Recognition of a TfoX N-terminal domain-containing protein by a nanobody

The target, a bacterial TfoX N-terminal domain-containing protein, has the sequence: MPRKPAGKSTLKSNRTSVRKSAPAPDRKSDGFTEFVLDQLAEVRGVTCRAMFGGYGLYQNATFFGIIHRGRLYFKTDERTRTAYVARGMKPFRPNSKQTLKSYYEVPVEVIEDAEQLVTWATQASA

The starting binder, a nanobody (VHH) of 124 residues, has the sequence: QVQLVESGGGLVQAGGSLRLSCAASGFTYSNHVAAWFRRAPGKEREFVAAIFLFFLTTRYTDSVKGRFTISRDHAKNTVSLQMNSLRPEDTAVYYCARVRRSRRYNYTEGADYWGQGTRVTVSA

This is the structural model for those sequences.
Amino acid sequence: MPRKPAGKSTLKSNRTSVRKSAPAPDRKSDGFTEFVLDQLAEVRGVTCRAMFGGYGLYQNATFFGIIHRGRLYFKTDERTRTAYVARGMKPFRPNSKQTLKSYYEVPVEVIEDAEQLVTWATQASA
Amino acid sequence: QVQLVESGGGLVQAGGSLRLSCAASGFTYSNHVAAWFRRAPGKEREFVAAIFLFFLTTRYTDSVKGRFTISRDHAKNTVSLQMNSLRPEDTAVYYCARVRRSRRYNYTEGADYWGQGTRVTVSA
Repeated sequence: MPRKPAGKSTLKSNRTSVRKSAPAPDRKSDGFTEFVLDQLAEVRGVTCRAMFGGYGLYQNATFFGIIHRGRLYFKTDERTRTAYVARGMKPFRPNSKQTLKSYYEVPVEVIEDAEQLVTWATQASA
Repeated sequence: QVQLVESGGGLVQAGGSLRLSCAASGFTYSNHVAAWFRRAPGKEREFVAAIFLFFLTTRYTDSVKGRFTISRDHAKNTVSLQMNSLRPEDTAVYYCARVRRSRRYNYTEGADYWGQGTRVTVSA
């Protein structure tokens, strides 16, 4: 049962026009996104851009993370993915037909601890 | 405009129970972190419990684990702290807070709104 997205908003179709210069104008409307950004406050150059169904996270020009439906996903490689898999995390599935194999859900215990989240975000944006 | 108001404090004998409530106005608890802190006489304010409402996870300082339970009453827009098996060392002014940023074992730095406090006295 889809959660009423009007269509298939996915990162697979990520060539849609994402507003590059728009600041996040209403951080108050999404408490989870605000919390994640506050947890990452010491990472220089982190920005958040609206995407269909969620947000994309950038450090400077590097896209490293996704917020979608109250969950956080970071870009992984073969070295960093092990920590996600060890905690039972799964790759991001923007819809029932697609899986972004490079992006894994960040465990809640990491999100809750700014020191850990900063470490994982720095690895994802490197 | 955002206000947090604690209630439910009082005098109780050791072994007794109290339930503290924190009513929020100016916002609705939904995707926030809410926490309880306490300040005993002559001591600094210390973390007691937190609830991460977007995950429904709870965290407690070690001295209260198994005795205290933090919860949210969505219908009343309140966060509560059920305190059981109270001990004289639980005597303190209890504060609720909204937390915008957390580090392991350090929620004080990230608290952006505080209540005025409610006094709990546990007699021997």

The site is mostly helical and joins two stretches of the target, Gly31 to Glu42 and Val108 to Val118. Target Phe32, Phe35, Val108 and Ile111 form a nonpolar surface, accompanied by the acidic Asp38, Glu42, Glu112, Asp113 and Glu115. The binder's CDR2 loop lays phenylalanines on the nonpolar part, CDR1 sits near target Gly31 and Phe35, and the arginine-rich CDR3 faces the acids. Residues are numbered sequentially along each chain, without an antibody numbering scheme.

All structures and outcomes here are computed, and none has been confirmed by experiment. Each candidate is made from the current lead, the best design so far, and compared with it.

1. F52H changes a CDR2 phenylalanine that rests against target Phe35 and Glu112. The interface after this mutation is predicted to be far less stable, and the starting design remains the lead. The candidate cannot be placed on the target with confidence, so its contacts are unknown. Histidine keeps a flat ring but is smaller and more polar, which probably makes it a poor partner for target Phe35.

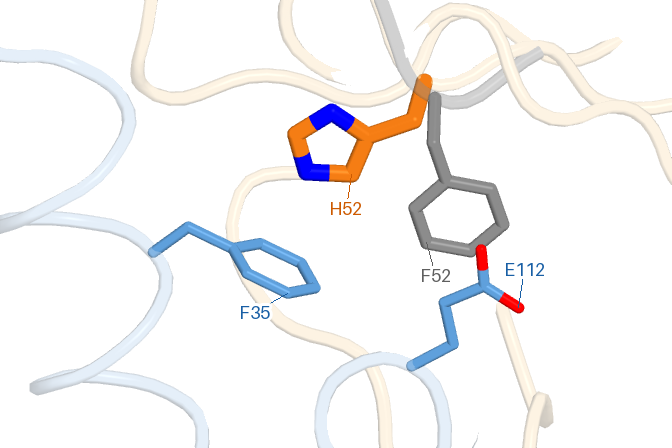
F52H laid onto the lead's pose beside target Phe35 and Glu112, with the old side chain in gray, the new one in orange and target residues in blue. In every panel, a dashed line is a polar contact in that particular model; a bond that most other predictions lack is treated as absent in the text.

2. F52N puts a small amide in place of the same ring, next to target Phe35 and Glu112. Against the current lead, the mutation is predicted to give a poorer binder, and it is set aside. Asn52 only grazes those residues, and binder Phe54 loses its own contact with target Phe35. The ring at position 52 may therefore support neighboring packing as well as supplying its own.

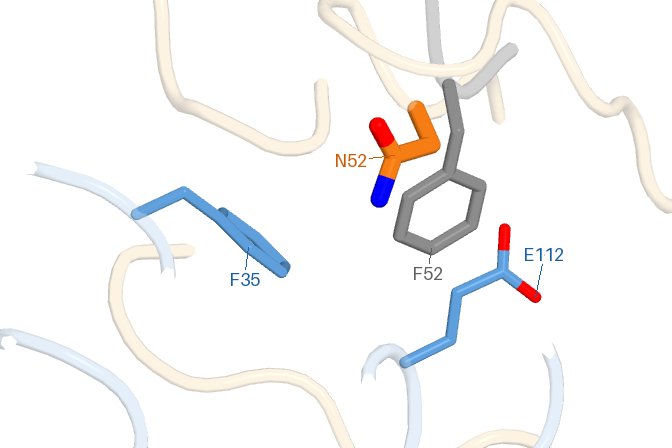
F52N with target Phe35 and Glu112.

3. F54T replaces the CDR2 ring that lies against target Phe32 and Phe35. Predicted engagement of the target is reduced relative to the current lead, so Phe54 stays. No reliable arrangement of the complex emerges. A short, branched threonine presumably cannot cover the aromatic surface that phenylalanine reaches.

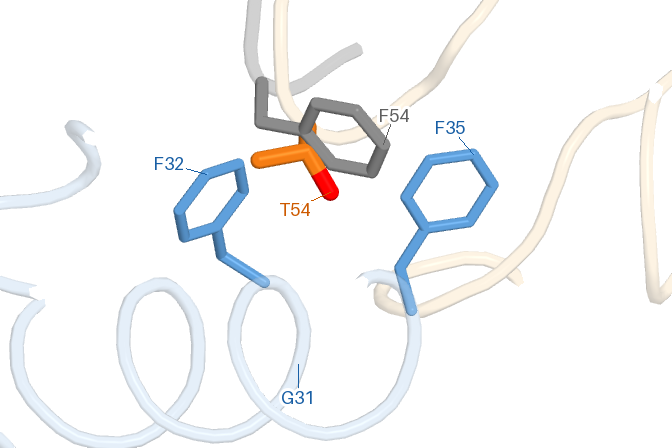
F54T with target Gly31, Phe32 and Phe35.

4. Y29S shortens a CDR1 residue that has no lasting contact with the target. With this mutation the nanobody is expected to bind more strongly, and the candidate becomes the current lead. Ser29 makes no lasting contact either, but the binder settles differently. Its Arg101 gains a hydrogen bond to the backbone of target Gln39 and packing against Ala114, while its Asn31 leaves target Gly31. The benefit seems indirect, perhaps arising from the shape of CDR1.

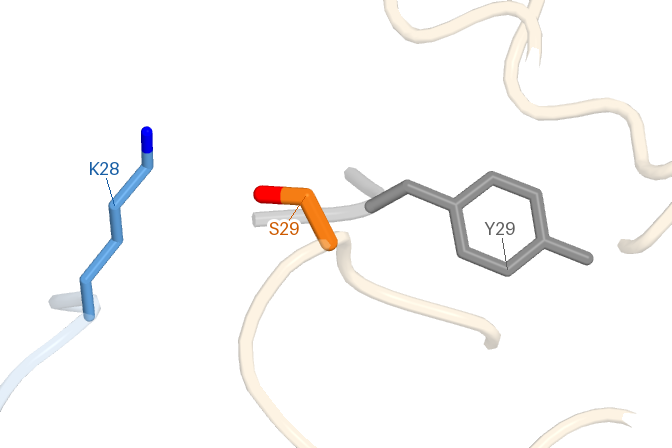
Y29S with target Lys28.

5. R104P alters a CDR3 residue that, in the current lead, lies against target Asp113 and hydrogen-bonds to it through the binder's backbone. The mutation is predicted to weaken binding and is not kept. Pro104 still touches Asp113, but the hydrogen bond is gone. The binder also moves, and its Ser102 loses a hydrogen bond to target Gln39 while meeting Phe35. Proline lacks an amide hydrogen and restricts the backbone, and either property could account for the loss.

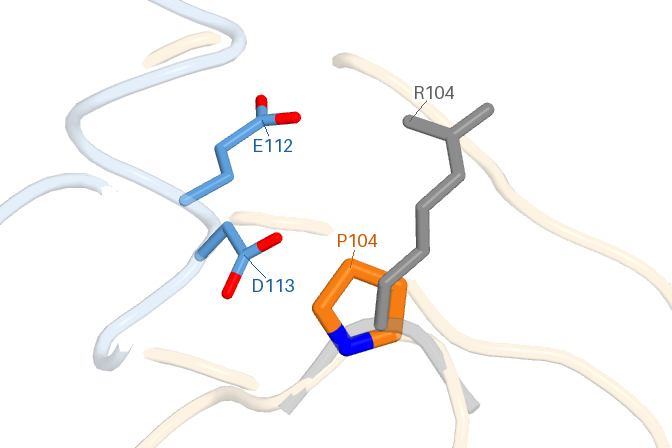
R104P with target Glu112 and Asp113, the earlier binder laid onto the candidate's pose.

6. F52K and F55W together change the ring on target Phe35 and Glu112 and the ring that reaches target Phe32, Val108, Ile111 and Glu112. Set beside the current lead, this candidate is predicted to bind far more weakly, and both mutations are dropped. Its position on the target is uncertain. Lysine brings charge to a nonpolar contact and tryptophan adds bulk, but this candidate alone cannot separate their effects.

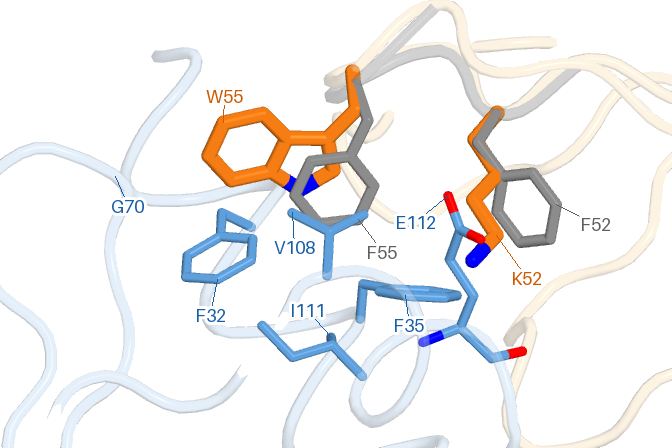
F52K and F55W laid onto the lead's pose, with target Phe32, Phe35, Gly70, Val108, Ile111 and Glu112.

7. F52K alone replaces the ring on target Phe35 and Glu112, leaving binder Phe55 intact. The modelled interface is far less stable, and the lead stands. Again there is no dependable placement. Although lysine could in principle pair with target Glu112, nonpolar packing appears to matter more here. F52K is sufficient for a large predicted loss, so the effect of F55W remains unknown.

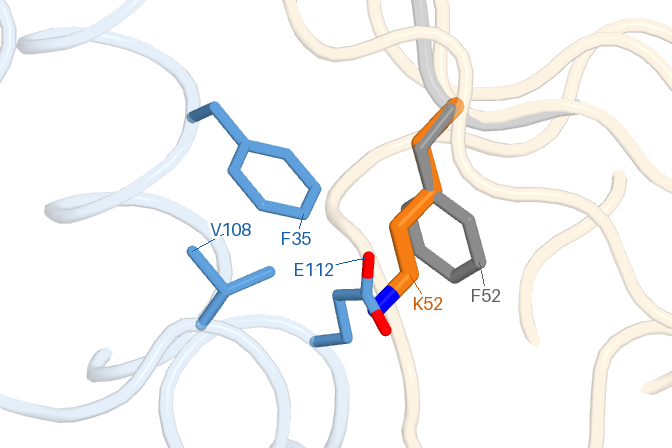
F52K laid onto the lead's pose, with target Phe35, Val108 and Glu112.

8. F52H and R104N change the CDR2 contact with target Phe35 and Glu112 and the CDR3 contact with target Asp113. Against the current lead, the pair is predicted to make a far poorer binder, and neither is retained. The complex is too uncertain for contacts to be assigned. The behavior of F52H in candidate 1 suggests that it could explain the result, leaving R104N unresolved.

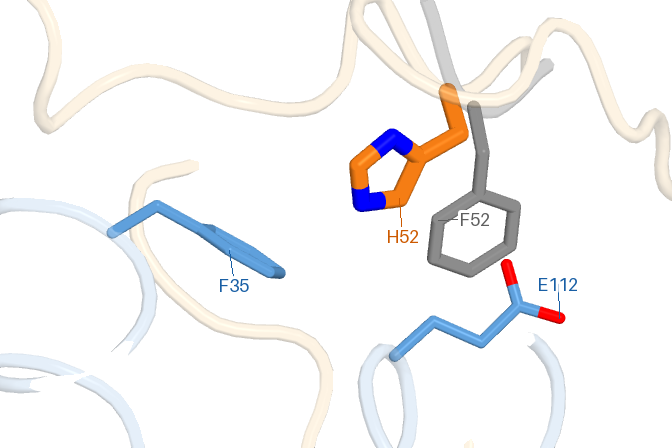
F52H, from the paired mutations, with target Phe35 and Glu112.

9. F55Y adds a hydroxyl to the ring against target Phe32, Val108, Ile111 and Glu112, while R103G removes a CDR3 side chain that now only brushes target Glu42, Asp113, Ala114 and Glu115. Computed engagement falls far below that of the current lead, which is kept. No trustworthy binding geometry results. The hydroxyl may be costly to bury, and glycine removes a positive charge and may loosen the loop. Either mutation or both could be responsible.

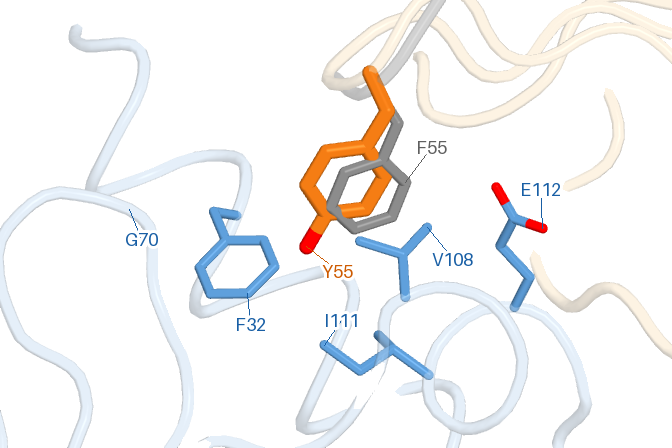
F55Y laid onto the lead's pose, with target Phe32, Gly70, Val108, Ile111 and Glu112.

10. R101I replaces a CDR3 arginine that forms a salt bridge with target Glu42, hydrogen-bonds to the backbone of Asp38 and Gln39, and lies against both of those residues and Ala114. So mutated, the nanobody is expected to bind far less strongly, and Arg101 stays. The new contacts cannot be established. Isoleucine has no charge, no side-chain hydrogen-bond donor and a shorter reach, which probably leaves this polar region unsatisfied.

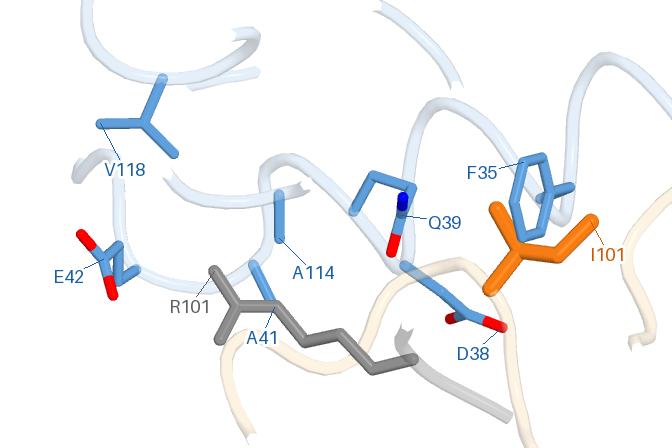
R101I laid onto the lead's pose, with target Phe35, Asp38, Gln39, Ala41, Glu42, Ala114 and Val118.

11. L56G removes a CDR2 side chain with no persistent target contact, and R104K changes the residue that touches target Asp113 and makes a backbone hydrogen bond to it. Together they are predicted to strengthen binding, and both join Y29S in the current lead. Lys104 preserves the arginine's interactions, Gly56 forms no persistent contact, and neighboring binder Thr57 now packs against target Glu112. Glycine may let CDR2 adjust, or lysine may suit the acidic surface better, but neither mutation can be credited separately.

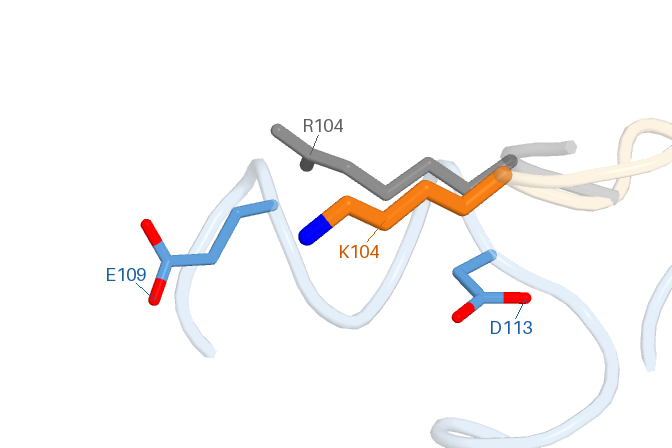
R104K with target Glu109 and Asp113.

12. S102N enlarges a CDR3 serine whose hydroxyl hydrogen-bonds to target Gln39 and the backbone of Glu112, and whose own backbone bonds to target Gln39 and the backbone of Ala114. Compared with the current lead, the candidate is predicted to bind far more weakly and is set aside. It adopts no well-defined position on the target. Residue 102 sits between the two stretches of the site, where asparagine may simply lack room.

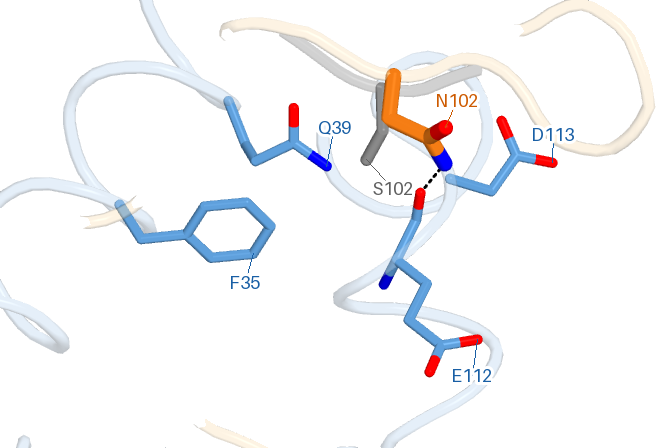
S102N with target Phe35, Gln39, Glu112 and Asp113.

13. S102A removes the hydroxyl that links the same serine to target Gln39 and Glu112. The resulting interface is predicted to be far more stable, and this candidate becomes the current lead. Ala102 keeps the backbone hydrogen bonds to target Gln39 and Ala114. The binder shifts, and its Arg101 no longer packs against Gln39. The contacts alone do not explain the gain. One interpretation, consistent with S102N, is that this tight space favors a small residue and that serine's hydrogen bonds do not repay the cost of taking its hydroxyl out of water.

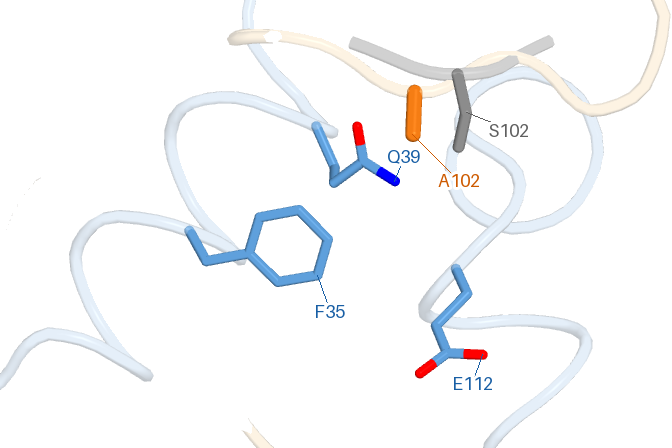
S102A with target Phe35, Gln39 and Glu112.

14. R101K exchanges the arginine that now lies against target Asp38, Glu42 and Ala114, forms a salt bridge with Glu42 and hydrogen-bonds to the backbone of Gln39. Against the current lead, it is predicted to leave a far poorer binder and is not adopted. Lys101 retains the salt bridge and the Ala114 contact but loses the hydrogen bond and the other packing. Positive charge thus seems insufficient. As R101I also suggests, the site probably favors arginine's broad, hydrogen-bonding guanidinium group.

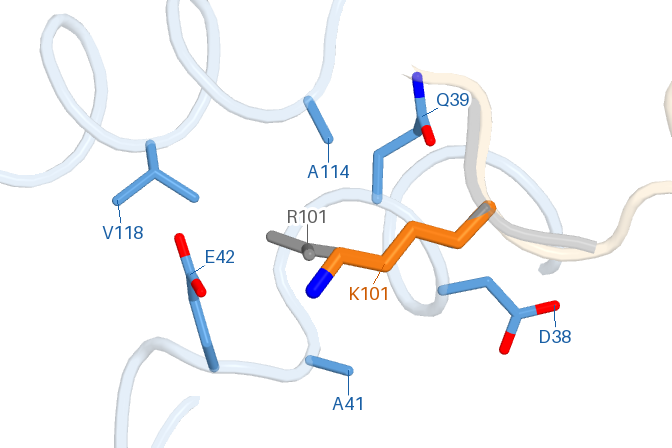
R101K with target Asp38, Gln39, Ala41, Glu42, Ala114 and Val118.

15. F52G removes the ring on target Phe35 and Glu112, and R101K again replaces the arginine at target Asp38, Gln39, Glu42 and Ala114. Predicted engagement is greatly reduced, and the current lead is unchanged. Gly52 has no sustained contact, and Lys101 only hydrogen-bonds to the backbone of target Asp38. As the binder moves, its His32 and Val33 leave target Phe35, its Asn31 arrives there, and its Lys104 loses the backbone bond to target Asp113. R101K is already costly alone, so the share due to F52G is unclear.

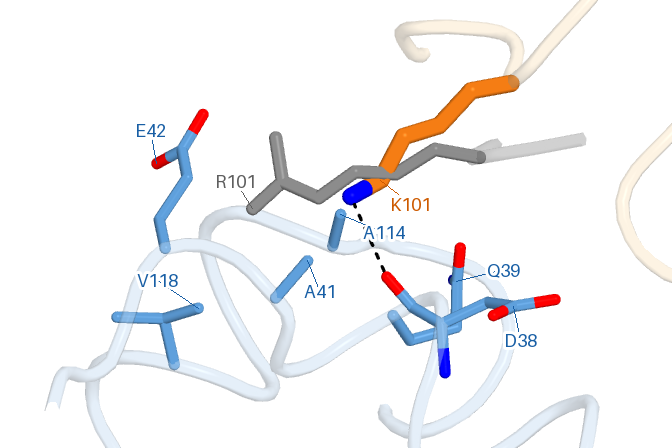
R101K, from the paired mutations, with target Asp38, Gln39, Ala41, Glu42, Ala114 and Val118.

16. T57V substitutes a methyl group for the hydroxyl of a CDR2 threonine that touches target Glu112 and hydrogen-bonds to it. With this mutation the nanobody is expected to bind far less strongly, so Thr57 stays. Val57 only skims target Val108 and Glu112, although binder Arg101 and Ala102 gain packing against target Gln39 and Phe35, respectively. Because valine and threonine have nearly the same shape, the lost hydrogen bond is the likely cause.

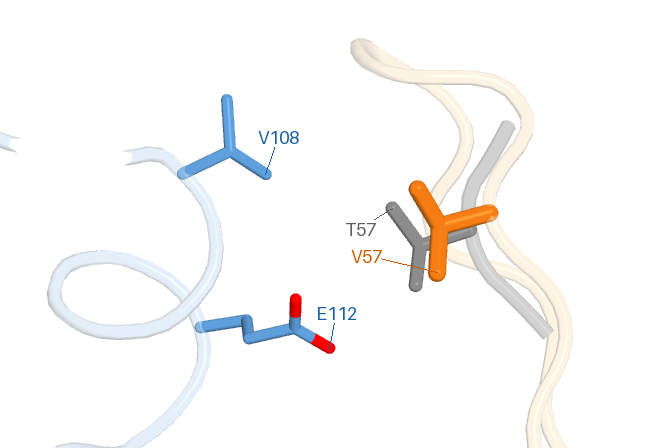
T57V with target Val108 and Glu112.

The best design overall is candidate 13, which carries Y29S, L56G, S102A and R104K. It is predicted to bind far better than the starting design, and its interface is modelled with confidence.

Its sequence is: QVQLVESGGGLVQAGGSLRLSCAASGFTSSNHVAAWFRRAPGKEREFVAAIFLFFGTTRYTDSVKGRFTISRDHAKNTVSLQMNSLRPEDTAVYYCARVRRARKYNYTEGADYWGQGTRVTVSA

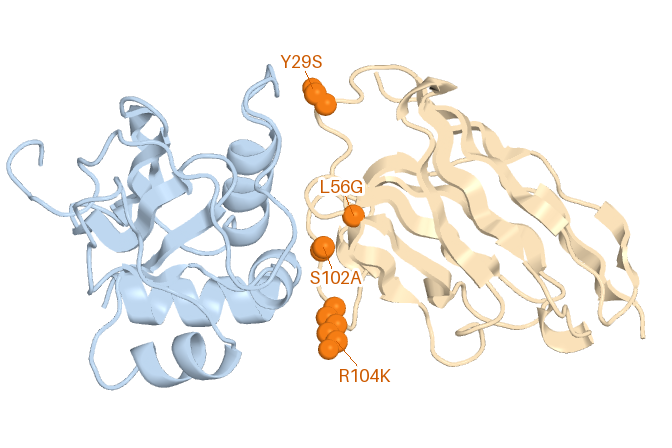
The whole final complex, with the target in pale blue, the binder in pale orange and the side chains that differ from the start as orange spheres.

On the target's nonpolar surface, the predictions favor hydrophobic aromatic rings. Binder Phe52 covers target Phe35, Phe54 spans target Gly31, Phe32 and Phe35, and Phe55 meets target Phe32, Val108 and Ile111, with binder His32 and Val33 also lying against Phe35. Polar or charged replacements at position 52 and threonine at 54 are disfavored, while position 55 is never varied alone. Target Glu112 appears to need a hydrogen-bond donor at binder position 57, and it also pairs with binder Arg59, which is not varied.

Along the acidic surface, the predictions favor a basic CDR3 with arginine specifically at position 101, a small nonpolar alanine at 102, and a residue at 104, such as lysine or arginine, that keeps the backbone hydrogen bond to target Asp113. Binder Arg100 and Arg103 add contacts with target Asp38 and Glu115, respectively. Outside the direct contacts, serine is favored over tyrosine at 29, and glycine at 56 is favored in combination with Lys104. The changes to avoid are those that strip the CDR2 rings, remove the hydroxyl at 57, replace Arg101 even with lysine, crowd position 102 or put proline at 104.